# Substitutions in an antibody Fv modeled against a Ruminococcus protein

The target was a pre-peptidase C-terminal domain-containing protein from Ruminococcus.

Target sequence, possibly a single domain: METKADETINGSIGFVNDKKEYDQYDWYMFNINERKHIIINTNSPEPFQYEIRLIGTDGEQTLSYTTCRGEIETIEYDLEPGRYYIRIYSSNYGEYEFSYNLNYDFNDG

Starting Fv, numbered sequentially along each chain: VH: QVQLQQSGPELVKPGVSVKISCKASGYTFTDHLIYWVKQRPGQGLEWIGWINPITGKTKYNEKFKGKATLTADTSSSTASMQLSSLTSEDSAVYFCAREEQFLMLYWGQGTSVTVSS VL: DIVLTQSPASLAVSLGQRATISCRASESLEVYGYNYLNWYQQKPGQPPKLLIYRASTLQSGIPARFSGSGSRTDFTLTINPVEADDVATYYCQQNKRDPQTFGSGTKLEIK

The two are predicted to dock like this:
Amino acid sequence: METKADETINGSIGFVNDKKEYDQYDWYMFNINERKHIIINTNSPEPFQYEIRLIGTDGEQTLSYTTCRGEIETIEYDLEPGRYYIRIYSSNYGEYEFSYNLNYDFNDG
Amino acid sequence: QVQLQQSGPELVKPGVSVKISCKASGYTFTDHLIYWVKQRPGQGLEWIGWINPITGKTKYNEKFKGKATLTADTSSSTASMQLSSLTSEDSAVYFCAREEQFLMLYWGQGTSVTVSS
Amino acid sequence: DIVLTQSPASLAVSLGQRATISCRASESLEVYGYNYLNWYQQKPGQPPKLLIYRASTLQSGIPARFSGSGSRTDFTLTINPVEADDVATYYCQQNKRDPQTFGSGTKLEIK
């Protein structure tokens, strides 16, 4: 999902159906054309456990990582120009879909 | 394979400090938090806190604030815990463990710290 | 802090019999139907080993004779049948919120 800075995203994860098919991953992507310092914030309304990763231009490398359990958590990182990804993941699966909030913005240094 | 290799036993006098190391291999060190756990003989287990190796962010059990200081060195894939102002209450085995989806799945072998007068 | 009370403190069981270990939490460990109560086994001179997570999910590589049950505040680890290799101390542990906490442990022996 392509996103824009300074925009709050309300996402959900842990989708379940009676075939036990679930979405443990939410992926977001953004592009930058110059060197930027990113600030990423996330939280959930309940102590639902999930992780958030900032992923490099290859779509594989973890640039930064944290876990969230209800409180606001923050990732900061210095980025070179390119395409980047934010991955939300929870190992919890079952009958419930969990909500989280995600936003990011840039400091010009 | 994931491995956490801790530094060797420490025998120290009260009032000094000690630094316990935990060297990670078999995975990308910066991809996971490192947890620390204390075990006194016959007393069970106490969670000390964690460090994020990339950001340096830490979280401590309030009981250990001022006692334990967690650091990480990404160039050597090593997490460390410094224990300050040691007393007999600090004599224990200390473990590092790698976080795995909010679980402590991979553990170091433990480091014995003995504080004697 | 969430207090976990284990019982019994020690347990002697004959080979081939069932061992049952209880853990009670001072508050509910349930979040959206998931119970954040885990079980660890620890043998002398070794680190703890994860057996069961989220109350009832068997960790990969752990024998099926280990099982977990319960919800909210009351949880049980069952070992059936008990084998000689199961001589150890067992700890419940909660990871619902920080500080994460452990029960006081239950020492299992063969009688």
């Amino acid at each position: 999902m392509e996103t824009k800075a300074d925009e709050t995203i309300n996402g959900s994860i842990g989708f379940v159906n009676d075939k036990k098919e679930y979405d443990q991953y939410d992926w977001y992507m953004f592009n930058i054309n110059e060197r930027k310092h990113i600030i990423i914030n996330t939280n959930s309304p309940e102590p639902f456990q999930y992780e958030i990763r900032l992923i490099g231009t290859d779509g594989e490398q973890t640039l930064s990582y944290t876990t969230c359990r209800g409180e606001i958590e923050t990732i900061e990182y210095d980025l070179e120009p390119g395409r980047y990804y934010i991955r939300i993941y929870s190992s919890n699966y079952g009958e419930y879909e969990f909500s989280y909030n995600l936003n990011y913005d840039f400091n010009d240094g | 394979q994931v491995q956490l290799q801790q530094s060797g036993p420490e025998l120290v006098k009260p009032g000094v400090s000690v630094k316990i190391s935990c060297k990670a291999s078999g995975y990308t060190f910066t991809d996971h938090l490192i947890y620390w756990v204390k075990q006194r003989p016959g007393q069970g287990l106490e969670w000390i806190g964690w460090i994020n190796p990339i950001t340096g962010k830490t979280k401590y059990n309030e009981k250990f604030k001022g006692k334990a200081t967690l650091t990480a060195d990404t160039s050597s894939s090593t997490a460390s815990m410094q224990l300050s102002s040691l007393t007999s209450e600090d004599s224990a085995v200390y473990f590092c463990a790698r976080e795995e989806q909010f679980l402590m799945l991979y553990w170091g072998q433990g480091t014995s710290v003995t504080v004697s007068s | 802090d969430i207090v976990l009370t284990q019982s019994p403190a020690s347990l002697a069981v004959s080979l081939g019999q069932r061992a049952t270990i209880s853990c009670r939490a001072s508050e509910s460990l349930e979040v959206y139907g998931y119970n954040y109560l885990n079980w660890y086994q620890q043998k002398p001179g070794q680190p703890p080993k994860l057996l069961i997570y989220r109350a009832s999910t068997l960790q990969s590589g752990i024998p099926a004779r280990f099982s977990g049950s319960g919800s909210r505040t009351d949880f049980t680890l069952t070992i059936n049948p008990v084998e000689a290799d199961d001589v150890a101390t067992y700890y419940c542990q909660q990871n619902k919120r920080d500080p994460q906490t452990f029960g006081s442990g239950t020492k299992l022996e063969i009688k």

All complexes described here were modeled, and all binding outcomes are predictions from those models rather than measurements.

## Heavy-chain L33Y with light-chain Y34K and D98K

The first variant combined heavy-chain L33Y with light-chain Y34K and D98K, and its predicted binding was greatly reduced. In the starting design, heavy-chain L33 in CDR-H1 packed against target Y65. Light-chain Y34 in CDR-L1 lay against target Y93 and F98 and hydrogen-bonded to the backbone of Y93 and G94, while D98 in CDR-L3 formed a salt bridge with target R69.

The variant could not be placed reliably on the target. A lysine facing R69 would turn attraction into repulsion, a plausible cause, but the other substitutions may also have contributed.

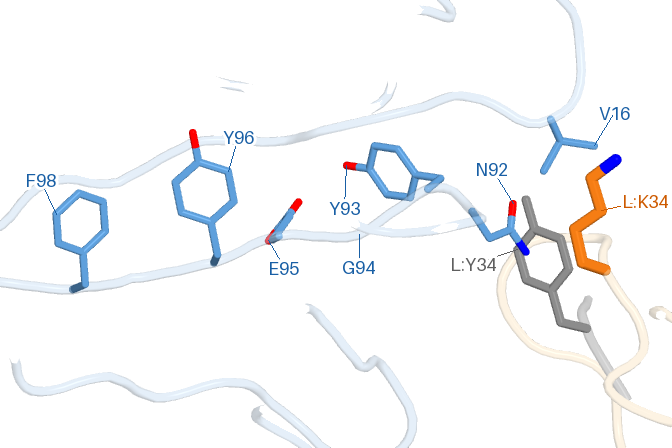
Light-chain Y34K near target Y93, G94 and F98, with the old side chain gray, the new one orange and target residues blue. The close-ups each come from a single predicted structure, whose polar contacts are dashed; only those that persist from model to model count as bonds in the text.

## Heavy-chain N52W and E99H

Pairing heavy-chain N52W with E99H also gave a far poorer predicted binder than the starting design. N52 in CDR-H2 had hydrogen-bonded to the backbone of target Y65, whereas E99 in CDR-H3 only grazed target T67. No dependable complex emerged. A bulky indole would be unlikely to reproduce a small amide's bond to the edge of a strand, although E99H could share the responsibility.

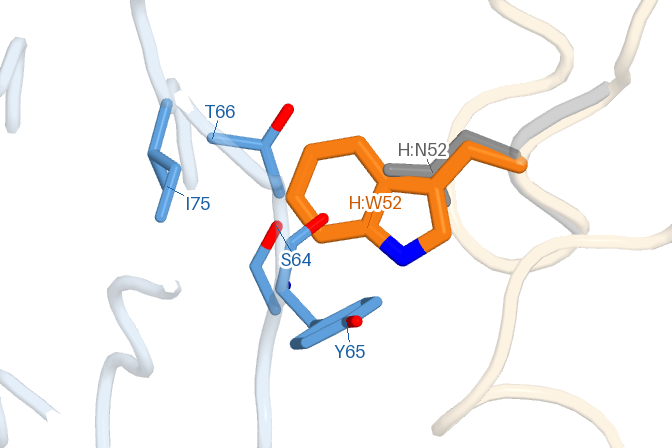
Heavy-chain N52W beside target S64, Y65 and T66, with the variant laid onto the earlier design's pose.

## Light-chain Y34R

With light-chain Y34R alone, predicted binding was essentially unchanged. The arginine gave up the tyrosine's contacts with target Y93, G94 and F98, and instead packed against and hydrogen-bonded to target Y22 and N92. Nearby, light-chain R54 lost its side-chain contacts with N92, and light-chain Y32 shifted from target F98 to F48.

Arginine offers both a flat surface and hydrogen-bond donors, so the new contacts may have roughly repaid the old ones. The starting design remained the best design so far.

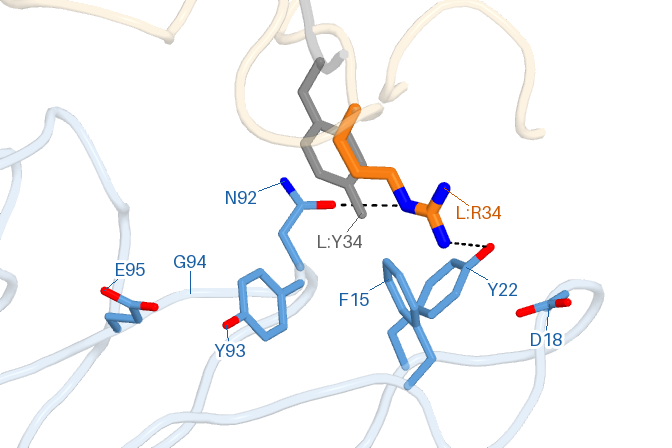
Light-chain Y34R among target Y22, N92, Y93 and G94.

## Heavy-chain N52D and light-chain Y36N

A variant carrying heavy-chain N52D and light-chain Y36N ranked lower. Y36 in CDR-L1 had packed against target Q49 and N92 and hydrogen-bonded to N92, contacts that a short asparagine would struggle to reach. Aspartate at heavy-chain position 52 preserved the shape of asparagine but removed its hydrogen-bond donor and added a charge. The binding geometry was too uncertain to show which change mattered.

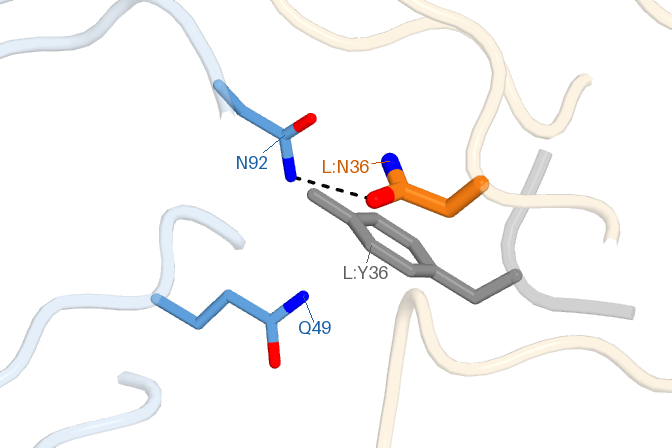
Light-chain Y36N beside target Q49 and N92.

## Heavy-chain F102S

The single substitution heavy-chain F102S sharply reduced predicted binding. This CDR-H3 phenylalanine had packed against Q49 and T67 of the target, and with serine in its place the Fv found no convincing orientation. Because nothing else was changed, the loss could be assigned to this position. The ring probably served as an anchor, covering a surface that a small polar side chain could not fill.

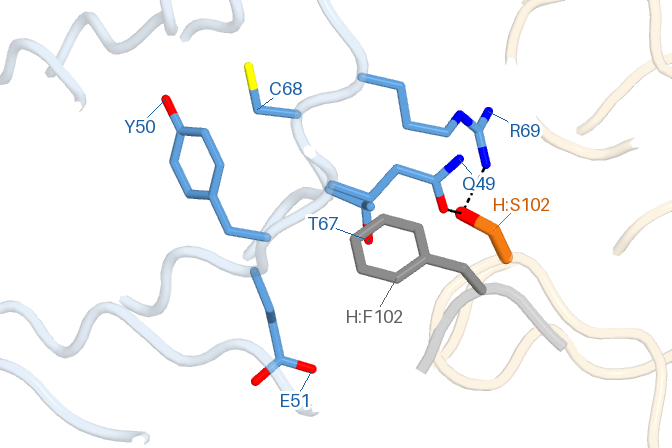
Heavy-chain F102S with target Q49, Y50, T67, C68 and R69.

## Heavy-chain T30Y, H32V and Q101T

Heavy-chain T30Y, H32V and Q101T together made a poorer predicted binder. In CDR-H1, position 30 remained marginal as a tyrosine, while V32 gained a backbone hydrogen bond to target Y65. In CDR-H3, Q101 had packed against target Y89, and the shorter threonine lay against S91 instead.

Elsewhere, the backbones of light-chain N95 and K96 lost their hydrogen bonds to target R69. The heavy-chain changes may thus have shifted the whole Fv, though none could be singled out.

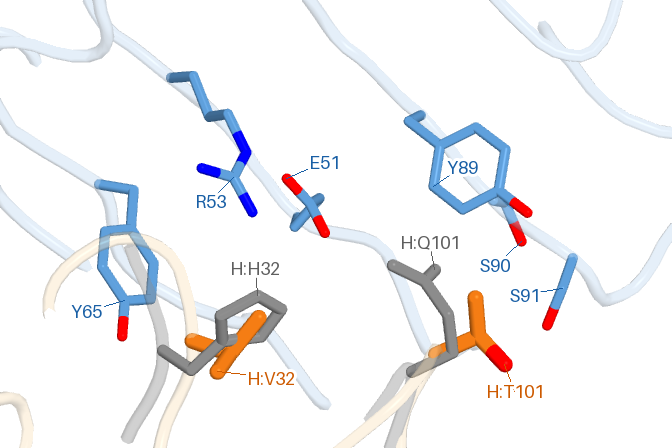
Heavy-chain Q101T and H32V near target R53, Y65, Y89 and S91.

## Heavy-chain K57Y

Predicted binding was reduced by heavy-chain K57Y. The CDR-H2 lysine had formed a salt bridge with target E73, whereas the tyrosine merely brushed target T74 and E76. A flexible cation apparently suited this acidic stretch better than a neutral ring that found little to pack against. The starting design was still the best design so far.

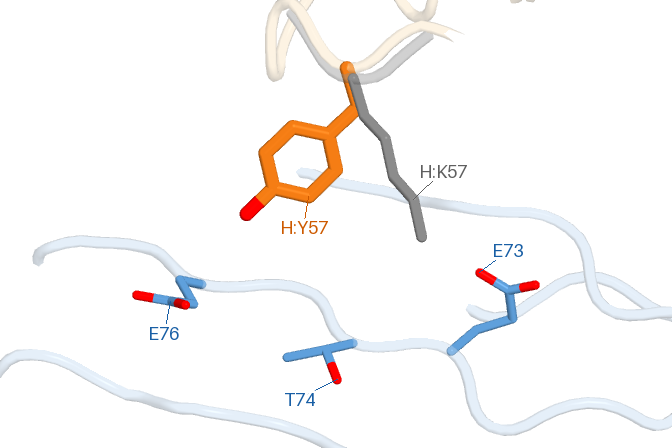
Heavy-chain K57Y near target E73, T74 and E76.

## Heavy-chain I54L and light-chain K96Y

The combination of heavy-chain I54L and light-chain K96Y ranked higher than the starting design. In CDR-H2, I54 had packed against target L63 and S64; leucine, which branches farther from the backbone, contacted T62, S64 and Y65. In CDR-L3, position 96 exchanged a backbone hydrogen bond to target R69 for packing against P47. Heavy-chain T30 also gained a backbone hydrogen bond to Y65, while heavy-chain K57 lost its salt bridge to E73.

Aromatic rings pack well on proline, and removing a lysine near R69 may have eased repulsion. Either substitution could have supplied the gain. Both were carried forward in the new best design so far.

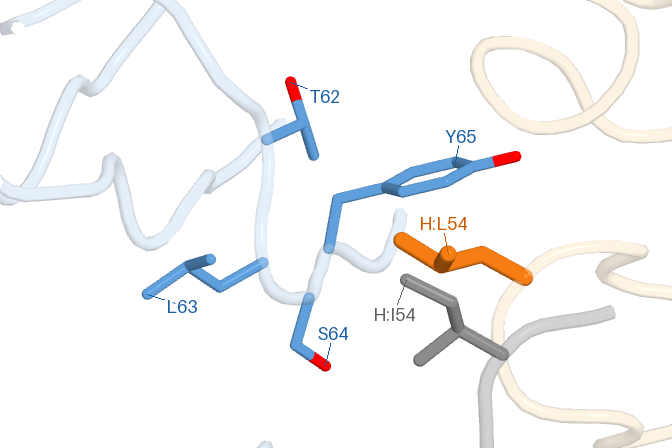
Heavy-chain I54L against target T62, L63, S64 and Y65.

## Heavy-chain N52W and light-chain Y36K

Adding heavy-chain N52W and light-chain Y36K to that design lowered predicted binding severely. N52 had both packed against target Y65 and bonded to its backbone, and Y36 still contacted target Q49 and N92. The variant had no well-defined placement. Crowding by tryptophan and loss of the tyrosine ring were both plausible explanations.

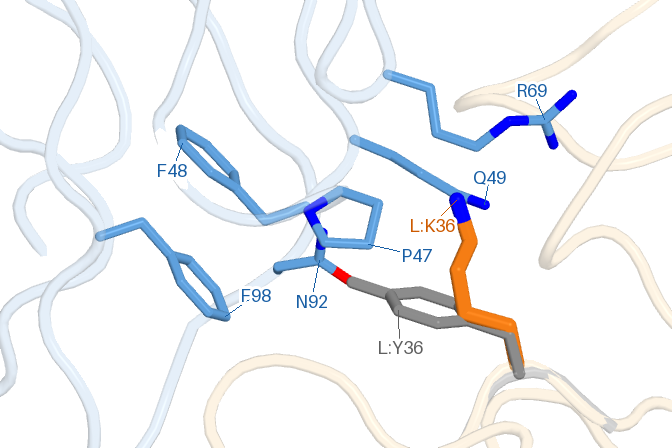
Light-chain Y36K near target Q49, R69 and N92, with the variant laid onto the earlier design's pose.

## Heavy-chain N52Q and E99F

The variant with heavy-chain N52Q and E99F ranked far below the best design so far. Glutamine kept the amide but lengthened the side chain, which could have spoiled the bond to the target Y65 backbone. E99 had no persistent target contact, though a phenylalanine there might have disturbed CDR-H3. Again the complex could not be modeled with confidence.

Every replacement of N52 had now fared poorly, suggesting a need for asparagine's exact size and polarity. Each, however, had been accompanied by another substitution.

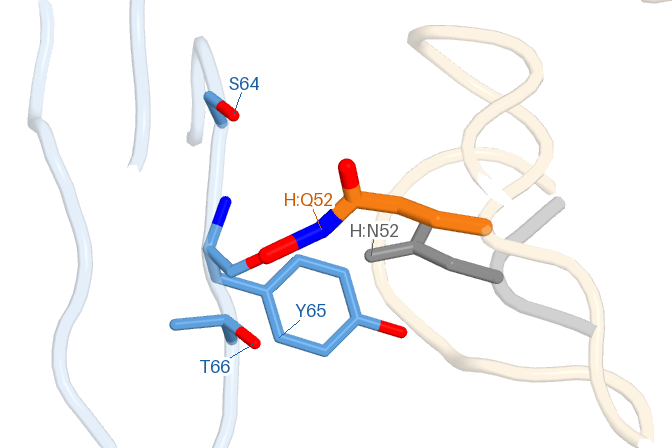
Heavy-chain N52Q beside target S64, Y65 and T66.

## Heavy-chain D31T

Heavy-chain D31T left predicted binding about the same. In the best design so far, this CDR-H1 aspartate engaged target R53 through a backbone hydrogen bond and a salt bridge. Threonine kept only the backbone bond. Meanwhile, heavy-chain Y35 and Q101 gained hydrogen bonds to target R69 and Y89, respectively, and heavy-chain K57 recovered its salt bridge with E73.

The charge pair with R53 was therefore either worth little or offset by these gains. The substitution was not kept.

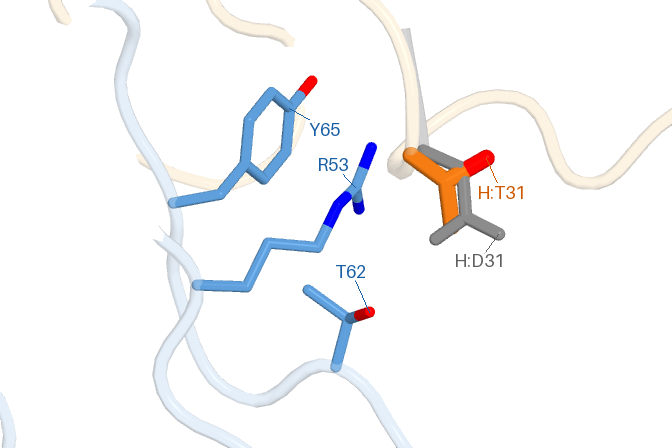
Heavy-chain D31T near target R53, T62 and Y65.

## Heavy-chain L33N with light-chain Y32R and Y36L

A poorer predicted binder resulted from heavy-chain L33N with light-chain Y32R and Y36L. N33 replaced packing on target Y65 with hydrogen bonds to it, while heavy-chain T30 lost its own bond to that residue. Light-chain Y32 had packed against target E46, Y96 and F98, but arginine only skimmed Y93, G94 and E95. Leucine at light-chain position 36 retained little of the contact with Q49 and N92.

The new polar bonds probably could not repay the lost aromatic packing, although the individual effects were not separated.

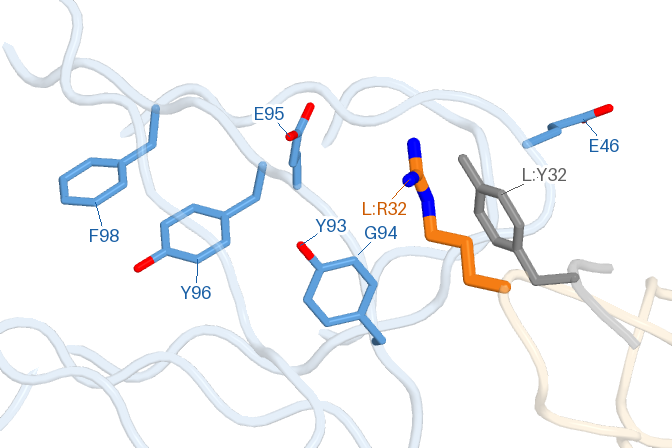
Light-chain Y32R near target E46, Y93, G94, E95, Y96 and F98.

## Light-chain R97K, D98E and Q100E

Predicted binding improved with light-chain R97K, D98E and Q100E, all in CDR-L3. Position 97 stayed at the fringe of target R69, and E98 preserved the salt bridge made by aspartate. Q100 had scarcely reached R69, but E100 packed against it and formed a salt bridge of its own. Heavy-chain K57 and K59 also gained salt bridges to target E73.

More negative charge around R69 was an appealing explanation, but no substitution was tested alone. All three entered the best design so far.

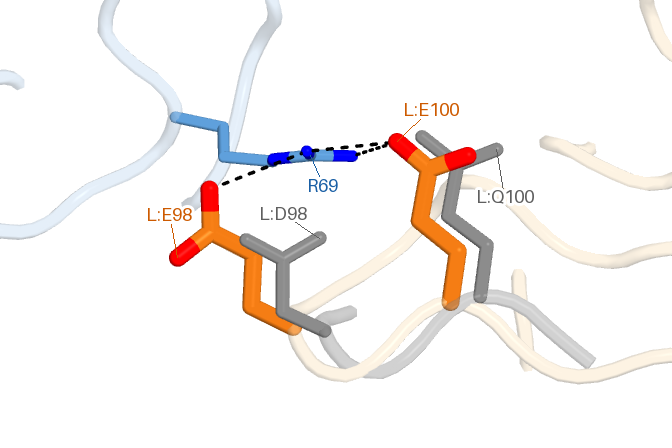
Light-chain D98E and Q100E around target R69.

## Heavy-chain D31L

On this background, heavy-chain D31L produced a better predicted binder. Leucine surrendered both the salt bridge and the backbone hydrogen bond to target R53 and packed against T62 instead. Neighboring heavy-chain L33 lost its packing on target Y65.

The contacts alone did not readily explain the gain. An exposed salt bridge can contribute little once the cost of displacing water is paid, which would also fit the neutral result of D31T, and leucine may have added useful nonpolar contact. D31L was carried forward.

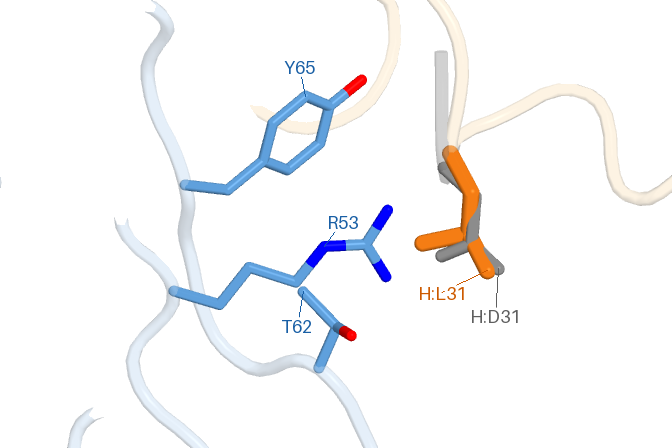
Heavy-chain D31L near target R53, T62 and Y65.

## Heavy-chain Q101D

Heavy-chain Q101D made no appreciable difference to predicted binding. Glutamine had packed against target Y89 and hydrogen-bonded to Y89 and S91, while the shorter aspartate made only glancing contact with these residues and Q49. Heavy-chain T55 gained packing on target S64, and light-chain Y32 lost packing on F48. The glutamine's contacts appeared dispensable or readily compensated, and the best design so far stood with Q101.

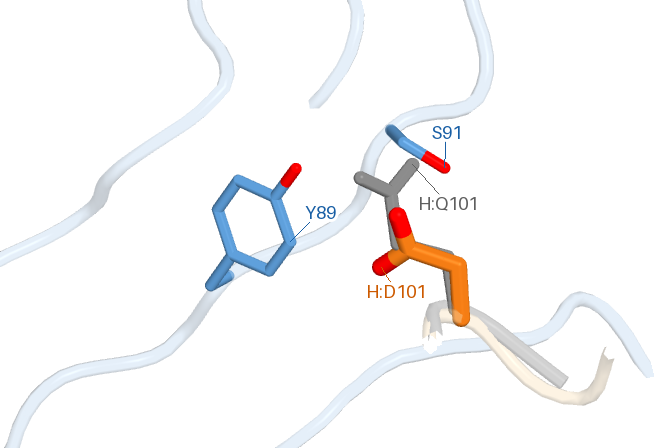
Heavy-chain Q101D beside target Y89 and S91.

## The resulting design

The best design overall carried heavy-chain D31L and I54L with light-chain K96Y, R97K, D98E and Q100E. It ranked far higher than the starting design, and its interface was predicted with moderate confidence.

Final sequence: VH: QVQLQQSGPELVKPGVSVKISCKASGYTFTLHLIYWVKQRPGQGLEWIGWINPLTGKTKYNEKFKGKATLTADTSSSTASMQLSSLTSEDSAVYFCAREEQFLMLYWGQGTSVTVSS VL: DIVLTQSPASLAVSLGQRATISCRASESLEVYGYNYLNWYQQKPGQPPKLLIYRASTLQSGIPARFSGSGSRTDFTLTINPVEADDVATYYCQQNYKEPETFGSGTKLEIK

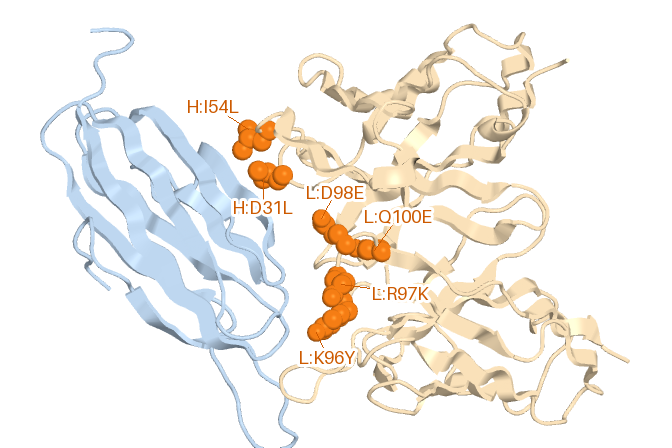
The whole final complex, with the target pale blue, the binder pale orange and side chains that differ from the start shown as orange spheres.

## What the predictions favored

The predictions favored a large aromatic residue at heavy-chain position 102, finally packed against target Q49, Y50 and T67 through R69. Along target T62 to Y65, they favored leucines at heavy-chain positions 31 and 54 beside the small amide of N52. Charges were best matched, with light-chain E98 and E100 at target R69 and heavy-chain K57 and K59 at E73. The best designs also had light-chain tyrosines at position 32 near target E46, at 36 on Q49 and N92, and at 96 on P47. Light-chain position 34 tolerated arginine, and heavy-chain position 101 tolerated aspartate.

The clearest changes to avoid were heavy-chain F102S and K57Y, each tested alone. Combined substitutions also argued, less directly, against replacing heavy-chain N52, removing the rings of light-chain Y32 or Y36, or putting a positive charge at light-chain position 98, opposite target R69.